Researcher: The surface in question mixes acidic and basic side chains with greasy ones, so a binder has to cover the hydrocarbon without stranding a charge. It belongs to a BON domain-containing protein from unclassified Bdellovibrionales, and the binder is an antibody Fv.

The target sequence is: MKKTYTRLEINQMVRRNLQANCIDLTQVNYSSSLRTIRLYGRLVKNTGKDLVIKEIENIMRVLQAIPGIMDITFDLDNWNISAGSITPKGSKKKDEKKKEENAHKEPNTMPDDLE

The starting Fv is: VH: EVQLLESGGGLVQPGGSLRLSCAASGLTSRISDETWVRQAPGKGLEWVSGIFDSSGSTYYADSVKGRFTISRDNSKNTLYLQMNSLRAEDTAVYYCAKLVLGNGANFYWGQGTLVTVSS VL: DIQMTQSPSSLSASVGDRVTITCRSSQGIGFLLAWYQQKPEKAPQSLIYAVSNLYSGVPSRFSGSGSGTDFTLTISNLQPEDFATYYCQQFFNPPFTFGGGTKVEIK

Here is the predicted structure of the unmutated complex.
């Protein structure tokens, strides 16, 4: 019999996996349903450095392995991610704005009830 | 239900070539990670090669780099491993494994195909 | 390449026992570690991803822990169907290497 995870449990798995990849949780936000994960904001390392494609693949790989997940939706400020393609967005001005806005943020929305 | 079936194994002389296939059936959800893993007789598992579908990136173990080529044909739901310049140490059961997303997403494994490289 | 060292290479245990299998990486891999079970003459099956997360359908007597370089698979209340070989695998950097395996046998 397959274990069914709650939205809270899925969000905890997402957070744990982002931490394992040394992601700055003050700049990225995530939300989940029982079947989907959405990442938005900026995906950067704790050091402030951009990721390389291999590191994004690692994040996708661990999130996709969460049982029940059918898709991961990306709405990131600094990356374009679509079927068969992972490419950076070309604007560095976002880094300066995001530093000021994210100085006091954790992921501040967990919309468990949307799905 | 998702099933993976490897084929293309057999007996080949050193220096020869084989192409392994992994056909997927019952697929209703997105495939993410596609991989080849081998196991020599009486030995443990060895990762050989993989494709990460979202980027199209391919990766190889050092022991096969330059000799093996992983590819896929999405119209046939088939993963391939082209193996050239085969050596005795390539003798193994070759498994394909795929992460299939969706309700009840799991790593699915084929049953394996035997490759024997011998004079 | 990241080397994955499993210990012990084999162990004998009785039904009902608690067994512990360790896996150590040659460098930090964070939580990017999975565990597999393989029964004789069968393909491997996935047990655990990201150190401690059980796949659906895996019995709760299996658990995983660790981080960085030191990882543990624990089987509580060992059952007859648990006699198998267990492998760890890292997903931090290609090549995504496996440990050498741990064979769990009936005492």
């Amino acid at each position: 019999m397959k274990k069914t995870y709650t939205r809270l449990e899925i969000n905890q798995m997402v957070r744990r996996n982002l931490q394992a990849n040394c992601i700055d949780l003050t700049q990225v936000n995530y939300s989940s349903s029982l079947r989907t994960i959405r990442l938005y904001g900026r995906l950067v390392k704790n050091t402030g450095k951009d990721l390389v494609i291999k590191e994004i693949e690692n994040i996708m790989r661990v999130l996709q392995a969460i049982p029940g997940i059918m898709d991961i939706t990306f709405d990131l400020d600094n990356w374009n991610i679509s079927a068969g393609s992972i490419t950076p967005k070309g604007s560095k001005k976002k880094d300066e704005k995001k530093k000021e806005e994210n100085a006091h943020k954790e992921p501040n929305t967990m919309p468990d009830d949307l799905e | 239900e998702v099933q993976l079936l490897e084929s293309g194994g057999g007996l080949v002389q050193p220096g020869g070539s084989l192409r392994l296939s992994c056909a997927a059936s019952g697929l209703t959800s997105r495939i993410s990670d596609e991989t080849w893993v081998r196991q020599a007789p009486g030995k443990g598992l060895e990762w050989v090669s993989g494709i990460f579908d979202s980027s199209g990136s391919t990766y190889y173990a050092d022991s096969v780099k330059g000799r093996f080529t992983i590819s896929r044909d999405n119209s046939k739901n088939t993963l391939y491993l082209q193996m050239n310049s085969l050596r005795a140490e390539d003798t193994a059961v070759y498994y394909c494994a795929k992460l299939v997303l969706g309700n009840g997403a799991n790593f699915y494994w084929g049953q394996g195909t035997l490759v024997t490289v011998s004079s | 390449d990241i080397q994955m060292t499993q210990s012990p290479s084999s162990l004998s245990a009785s039904v009902g026992d608690r067994v512990t299998i360790t896996c150590r990486s040659s460098q930090g891999i964070g939580f990017l570690l999975a565990w597999y079970q393989q029964k004789p003459e069968k393909a491997p099956q996935s047990l655990i991803y990201a150190v401690s997360n059980l796949y659906s359908g895996v019995p709760s007597r299996f658990s995983g822990s660790g981080s960085g370089t030191d990882f543990t698979l624990t089987i509580s209340n060992l059952q007859p169907e648990d006699f198998a070989t267990y492998y760890c695998q890292q997903f931090f950097n290609p090549p995504f290497t496996f440990g050498g395996g741990t064979k769990v046998e009936i005492k």

Modeller: However plausible they look, all the structures and binding effects here are computed, not measured. Numbering runs sequentially along each chain, rather than by an antibody scheme. Binder residues carry VH or VL, and all others are the target's. Each mutant is made from, and compared with, the best design so far, the incumbent.

Researcher: Should VH Ser55 to Asn with VH Gly102 to Ser be considered a downgrade from the starting design?

Modeller: Yes, a predicted downgrade. In the starting design, VH Ser55 in CDR-H2 hydrogen-bonds to Glu57 and sits against it and Ile86, while VH Gly102 in CDR-H3 grazes Gly68, Ile69 and Met70. The mutant has no reliable placement on the target. Both side chains grow, so crowding is possible, but neither can be singled out.

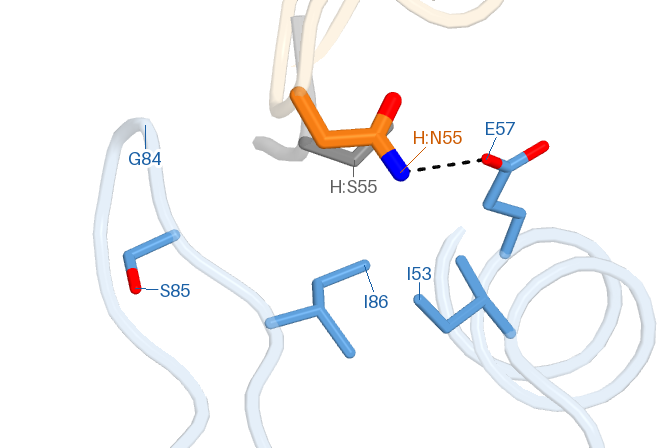
VH Ser55 to Asn near Glu57 and Ile86, with the old side chain gray, the new one orange and target residues blue. Here and below, any dashes link polar atoms that lie close in one sampled model; the text follows the consensus of the predictions, so the two can differ.

Researcher: Would VH Ser57 to Ile with VL Phe31 to Gln be a gain or a loss?

Modeller: A large predicted loss. VH Ser57 hydrogen-bonds to Glu57, which an isoleucine side chain cannot do, and VL Phe31 in CDR-L1 has no consistent partner in the starting design. The mutant's binding geometry is too uncertain to assign the cause.

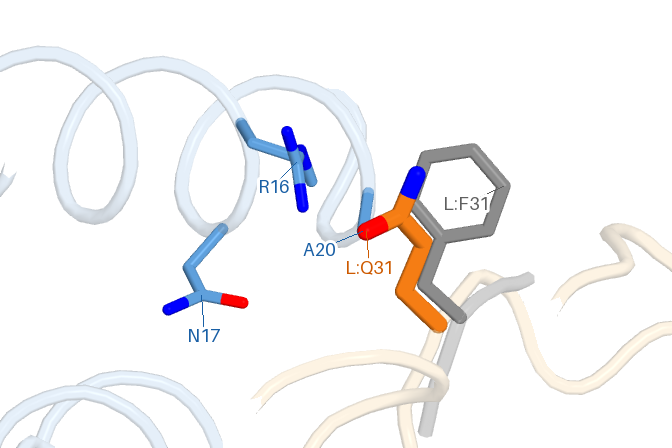
VL Phe31 to Gln near Arg16, Asn17 and Ala20, with the mutant laid onto the earlier pose.

Researcher: Does the VH Ser54 to Tyr mutant bind more tightly than the incumbent?

Modeller: Yes, it is predicted to bind more tightly. The serine pairs its backbone with those of Gly84 and Ser85. Tyrosine keeps that pairing and lays its ring against Met60 and Gln64, and burying that surface probably explains the gain. Elsewhere, VL Phe92 trades a backbone hydrogen bond to Asn58 for packing on Val62, and VH Asp33 stops packing against Arg61. This mutant becomes the incumbent.

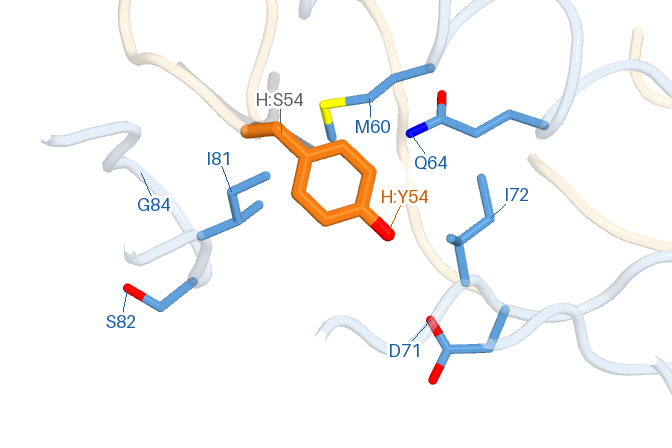
VH Ser54 to Tyr near Met60, Gln64 and Gly84.

Researcher: Rank VH Phe52 to Arg against the incumbent: which binds more strongly?

Modeller: The incumbent, by a wide predicted margin. The CDR-H2 phenylalanine lies across Glu57, Met60 and Arg61. Arginine forms a salt bridge with Glu57 but brings its positive charge close to Arg61. VL gains contacts with Arg61 and Pro67, while VH Arg30 loses a salt bridge to Asp71 and VH Ser32 its hydrogen bond to Gln64. Repulsion likely outweighs the new ion pair.

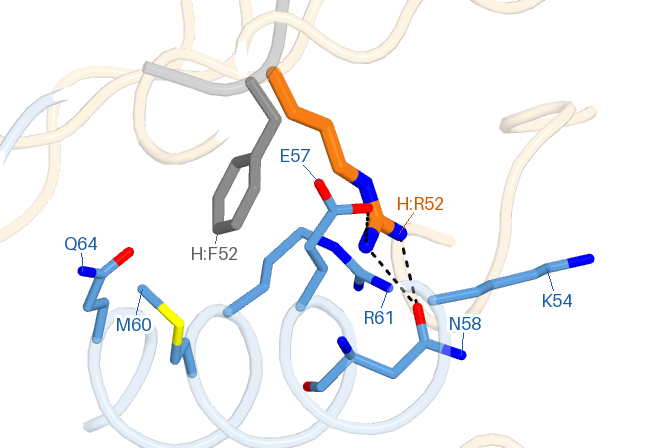
VH Phe52 to Arg near Glu57, Met60 and Arg61.

Researcher: Is VL Phe31 to Asn an improvement?

Modeller: No, it is predicted to be on par. In this incumbent the ring rests on Val62, Ala65 and Ile66, whereas asparagine only brushes Ala65, and VL Phe92 also leaves Val62. The contacts don't explain why losing that packing costs so little.

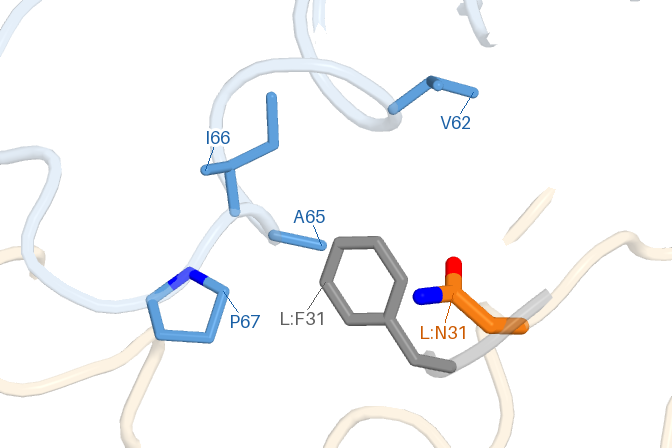
VL Phe31 to Asn near Val62, Ala65 and Ile66.

Researcher: Tighter or looser binding after VH Tyr54 to Asn with VH Asn103 to Trp?

Modeller: Much looser, in the prediction. The ring on Met60 and Gln64 is removed, and a bulky indole replaces a CDR-H3 residue with no regular target contact. No dependable complex emerges, and either substitution could be responsible.

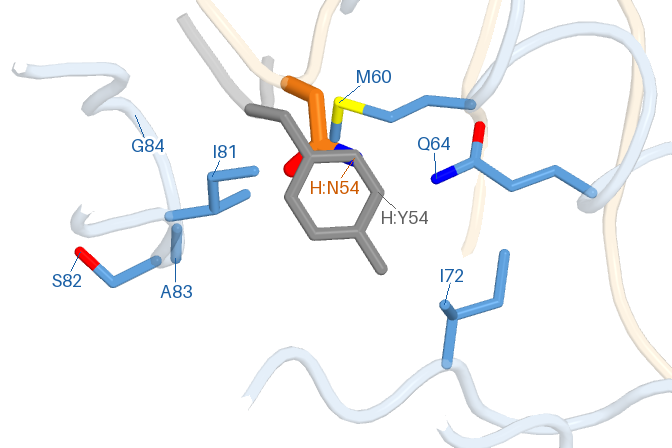
VH Tyr54 to Asn near Met60, Gln64 and Gly84.

Researcher: Is VH Phe52 to Tyr with VH Tyr54 to Lys a downgrade?

Modeller: Yes, a large predicted downgrade, with no trustworthy pose. One substitution adds a hydroxyl to the ring lying on Glu57, Met60 and Arg61. The other puts a positive charge where a ring covers Met60. Both could bury polar groups without partners.

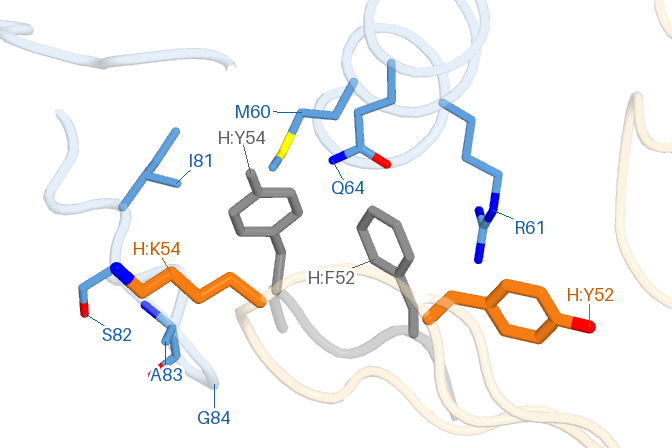
VH Tyr54 to Lys and VH Phe52 to Tyr near Met60, Arg61 and Gln64, with the mutant laid onto the earlier pose.

Researcher: Would VH Phe52 to Tyr with VH Tyr54 to Asp be a gain or a loss?

Modeller: A heavy computed loss, again without a settled pose. Aspartate is short and charged, a poor chemical match for Met60. Still, opposite charges at VH 54 fare alike, and both mutants share VH Tyr52, so that tyrosine may equally be the problem.

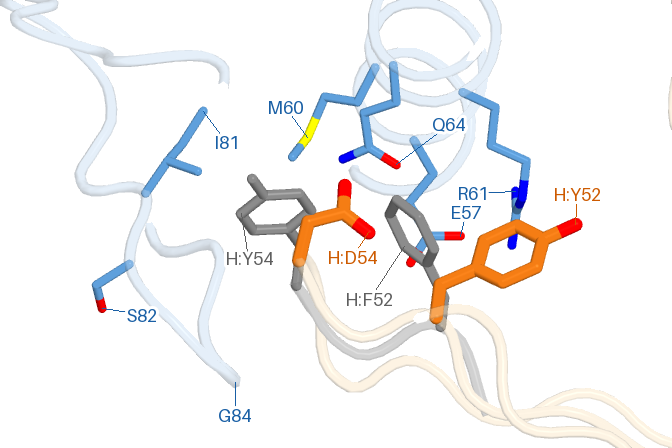
VH Tyr54 to Asp and VH Phe52 to Tyr near Glu57, Met60 and Arg61, with the mutant laid onto the earlier pose.

Researcher: Does VH Gly56 to Ser bind more tightly?

Modeller: No, predicted binding is weaker. This CDR-H2 glycine just reaches Gly84. Serine makes no lasting contact, and neighbouring VH Ser55 no longer packs against Glu57. A small disturbance of the loop may be the cause.

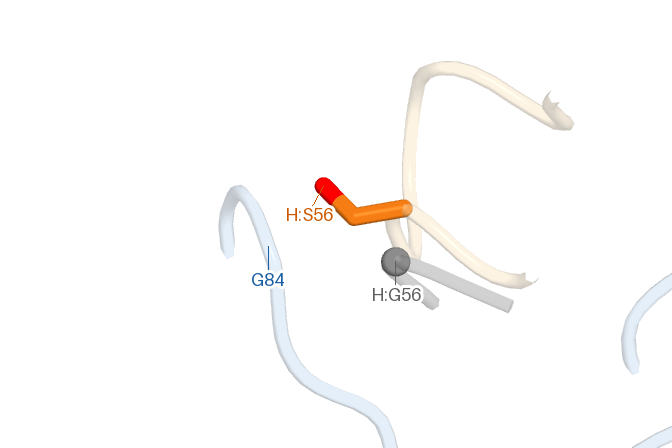
VH Gly56 to Ser near Gly84.

Researcher: Which binds more strongly, VH Tyr59 to Val or the incumbent?

Modeller: The incumbent is predicted to be far stronger. The tyrosine lies against Lys54 and hydrogen-bonds to Glu57. Valine engages neither, the pose shifts, and VL Phe92 comes off Val62. A short, nonpolar side chain seems unable to serve these charged residues.

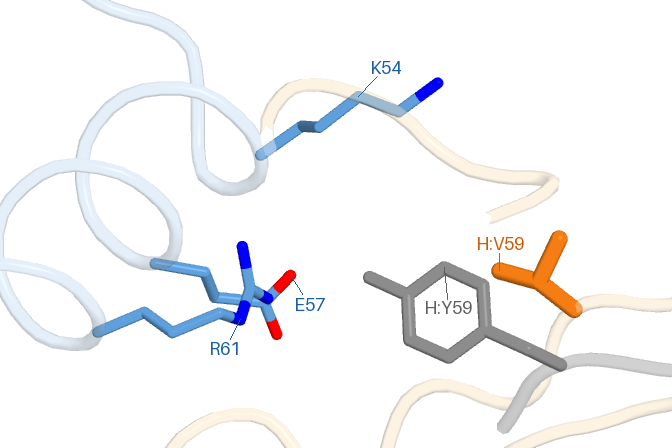
VH Tyr59 to Val near Lys54, Glu57 and Arg61.

Researcher: Is VH Tyr59 to Glu an improvement?

Modeller: No, it is modelled as on par. Glutamate gives up the hydrogen bond to Glu57, but keeps the packing on Lys54 and forms a salt bridge with it. Other contacts reshuffle: VH Leu101 gains Arg61, for instance, while VH Phe52 loses Met60. Reach and a polar partner appear to matter more here than a ring.

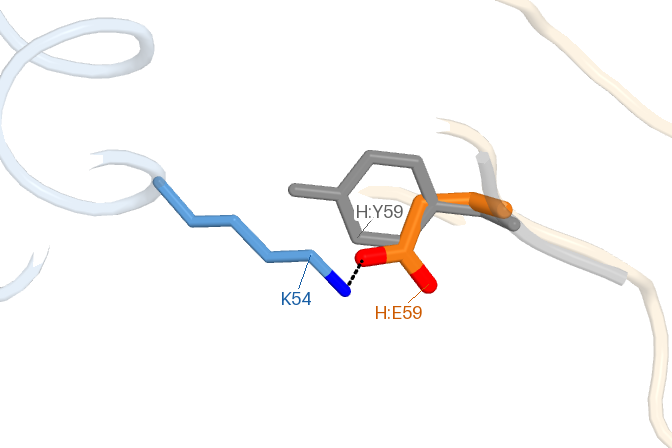
VH Tyr59 to Glu near Lys54, with the old binder laid onto the new pose.

Researcher: Tighter or looser after VH Ser32 to Asn?

Modeller: Looser, as predicted. Both residues hydrogen-bond to Gln64 from CDR-H1. VL Phe92 loses its packing on Val62, but the local contacts offer no explanation.

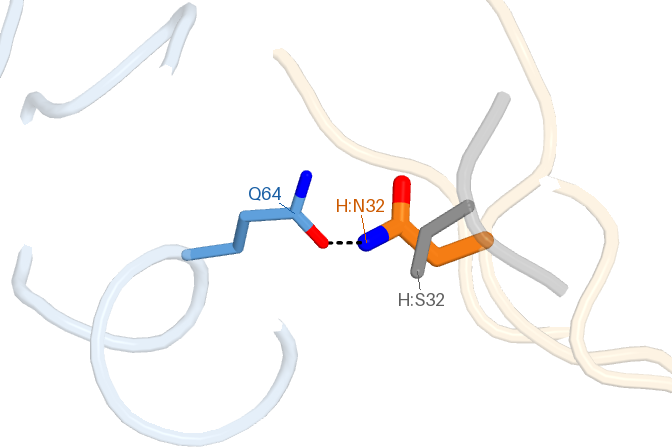
VH Ser32 to Asn near Gln64.

Researcher: Should VH Gly56 to Val count as a downgrade?

Modeller: Probably, though the prediction is uncertain. Valine skims Gly84 just as glycine does, so the added bulk finds nothing to cover, and the contacts show no clear reason for a loss.

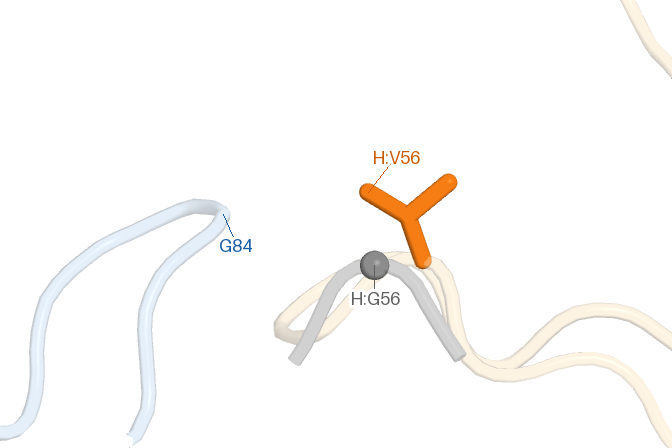
VH Gly56 to Val near Gly84.

Researcher: Would VH Ser32 to Tyr with VH Gly56 to Thr be a gain or a loss?

Modeller: Neither, computationally. The hydrogen bond to Gln64 and the light touch on Gly84 disappear, and neither new residue holds a target contact. Meanwhile VH Ile31 packs on Gln64, VH Tyr54 on Ile86 and VH Leu101 on Arg61, which may compensate. Glycine at VH 56 is therefore not indispensable, at least in this pairing.

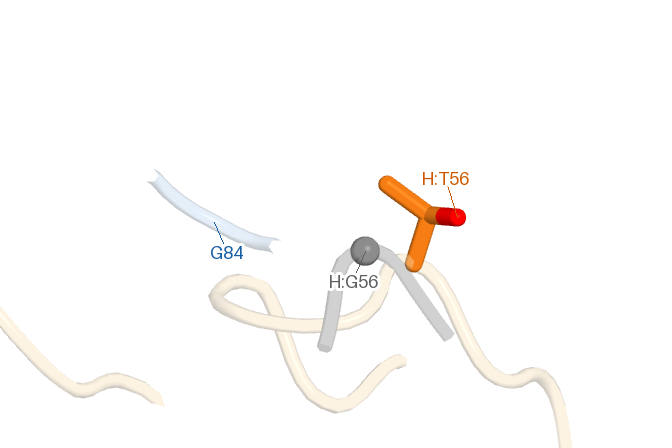
VH Gly56 to Thr near Gly84.

Researcher: Does VH Ser57 to Ala with VH Leu101 to Ile bind more tightly?

Modeller: No, predicted binding is essentially unchanged. Alanine loses the hydrogen bond to Glu57, while isoleucine in CDR-H3 meets Gln64 as leucine does. VH Tyr54 exchanges its backbone bond to Gly84 for packing on Gly84 and Ile86, and VH Ser55 loses its packing on Glu57. The VH Ser57 hydroxyl seems expendable in this context.

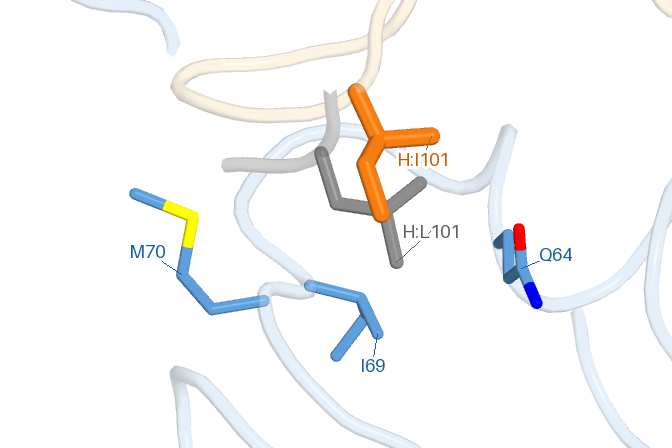
VH Leu101 to Ile near Gln64, Ile69 and Met70.

Researcher: Rank VH Phe52 to Val with VL Phe92 to Tyr against the incumbent.

Modeller: The mutant is predicted to be far stronger. Valine stays against Glu57 but gives up Met60 and Arg61. In CDR-L3, VL Tyr92 keeps Val62, adds packing on Asn58, and makes backbone hydrogen bonds to Asn58 and Arg61. VH Tyr59 gains packing on Glu57 and VH Leu101 on Arg61 and Ala65, although VH Ser32 loses its bond to Gln64. The smaller residue may let the helix settle closer to both CDR3 loops, but the two substitutions cannot be credited separately. This is the new incumbent.

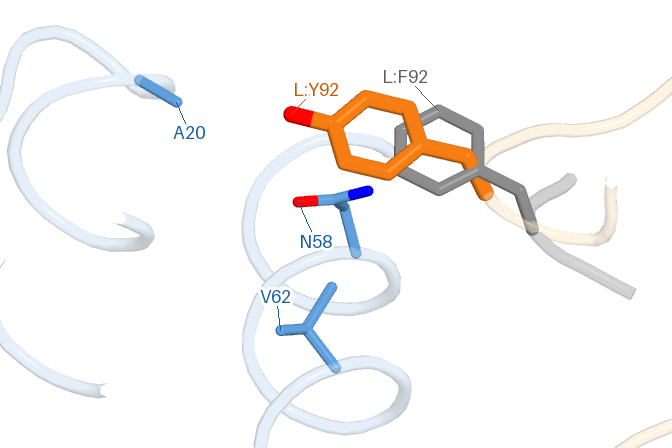
VL Phe92 to Tyr near Ala20, Asn58 and Val62.

Researcher: Is VL Pro94 to Met an improvement?

Modeller: No, a predicted step backward. The backbone hydrogen bond to Lys54 survives, but VL Phe31 loses a contact with Met13. Proline may help by stiffening CDR-L3, though the contacts don't establish that.

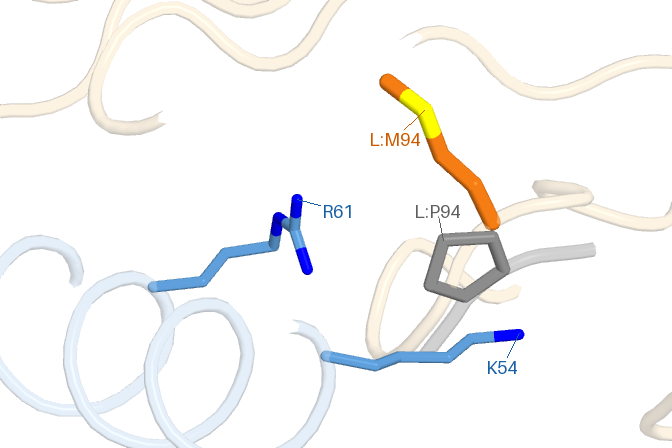
VL Pro94 to Met near Lys54 and Arg61.

Researcher: Which design is best overall?

Modeller: The one carrying VH Ser54 to Tyr, VH Phe52 to Val and VL Phe92 to Tyr. It is predicted to bind far better than the start, with a confidently modelled interface.

Its sequence is: VH: EVQLLESGGGLVQPGGSLRLSCAASGLTSRISDETWVRQAPGKGLEWVSGIVDYSGSTYYADSVKGRFTISRDNSKNTLYLQMNSLRAEDTAVYYCAKLVLGNGANFYWGQGTLVTVSS VL: DIQMTQSPSSLSASVGDRVTITCRSSQGIGFLLAWYQQKPEKAPQSLIYAVSNLYSGVPSRFSGSGSGTDFTLTISNLQPEDFATYYCQQFYNPPFTFGGGTKVEIK

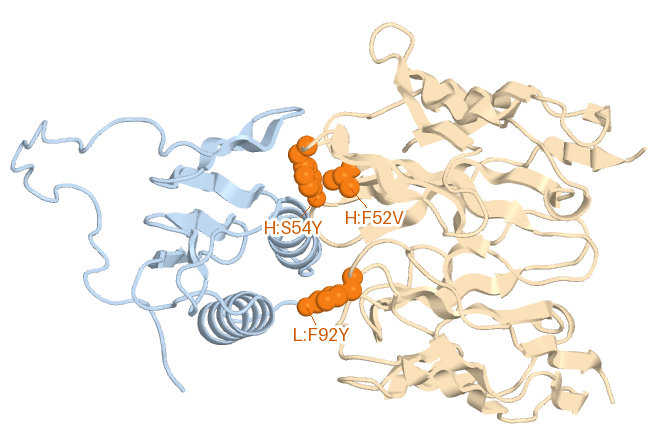
The final complex, with the target pale blue, the binder pale orange and side chains that differ from the start as orange spheres.

Researcher: What does this target want from a binder?

Modeller: The predictions favor gripping the helical face from Lys54 to Ala65 with both chains. Glu57 takes hydroxyls from VH Ser55, VH Ser57 and VH Tyr59. Arg61 pairs with VH Asp33 and is flanked by hydrophobic VH Leu101, VL Leu32 and VL Phe96. At the edges, VH Tyr54 pairs its backbone with Ser85, and VH Gly102 and VH Asn103 hydrogen-bond to the backbone of Gln64, Gly68 and Ile69.

They favor a ring at VH 54 to cover Met60, and small, neutral valine at VH 52 together with tyrosine at VL 92. VH 59 needs a side chain that reaches Lys54 and offers a polar bond, either tyrosine or glutamate. They disfavor positive charge at VH 52 beside Arg61, a short hydrophobe at VH 59, asparagine at VH 32, methionine in place of VL Pro94, and, on its own, serine or probably valine in place of VH Gly56.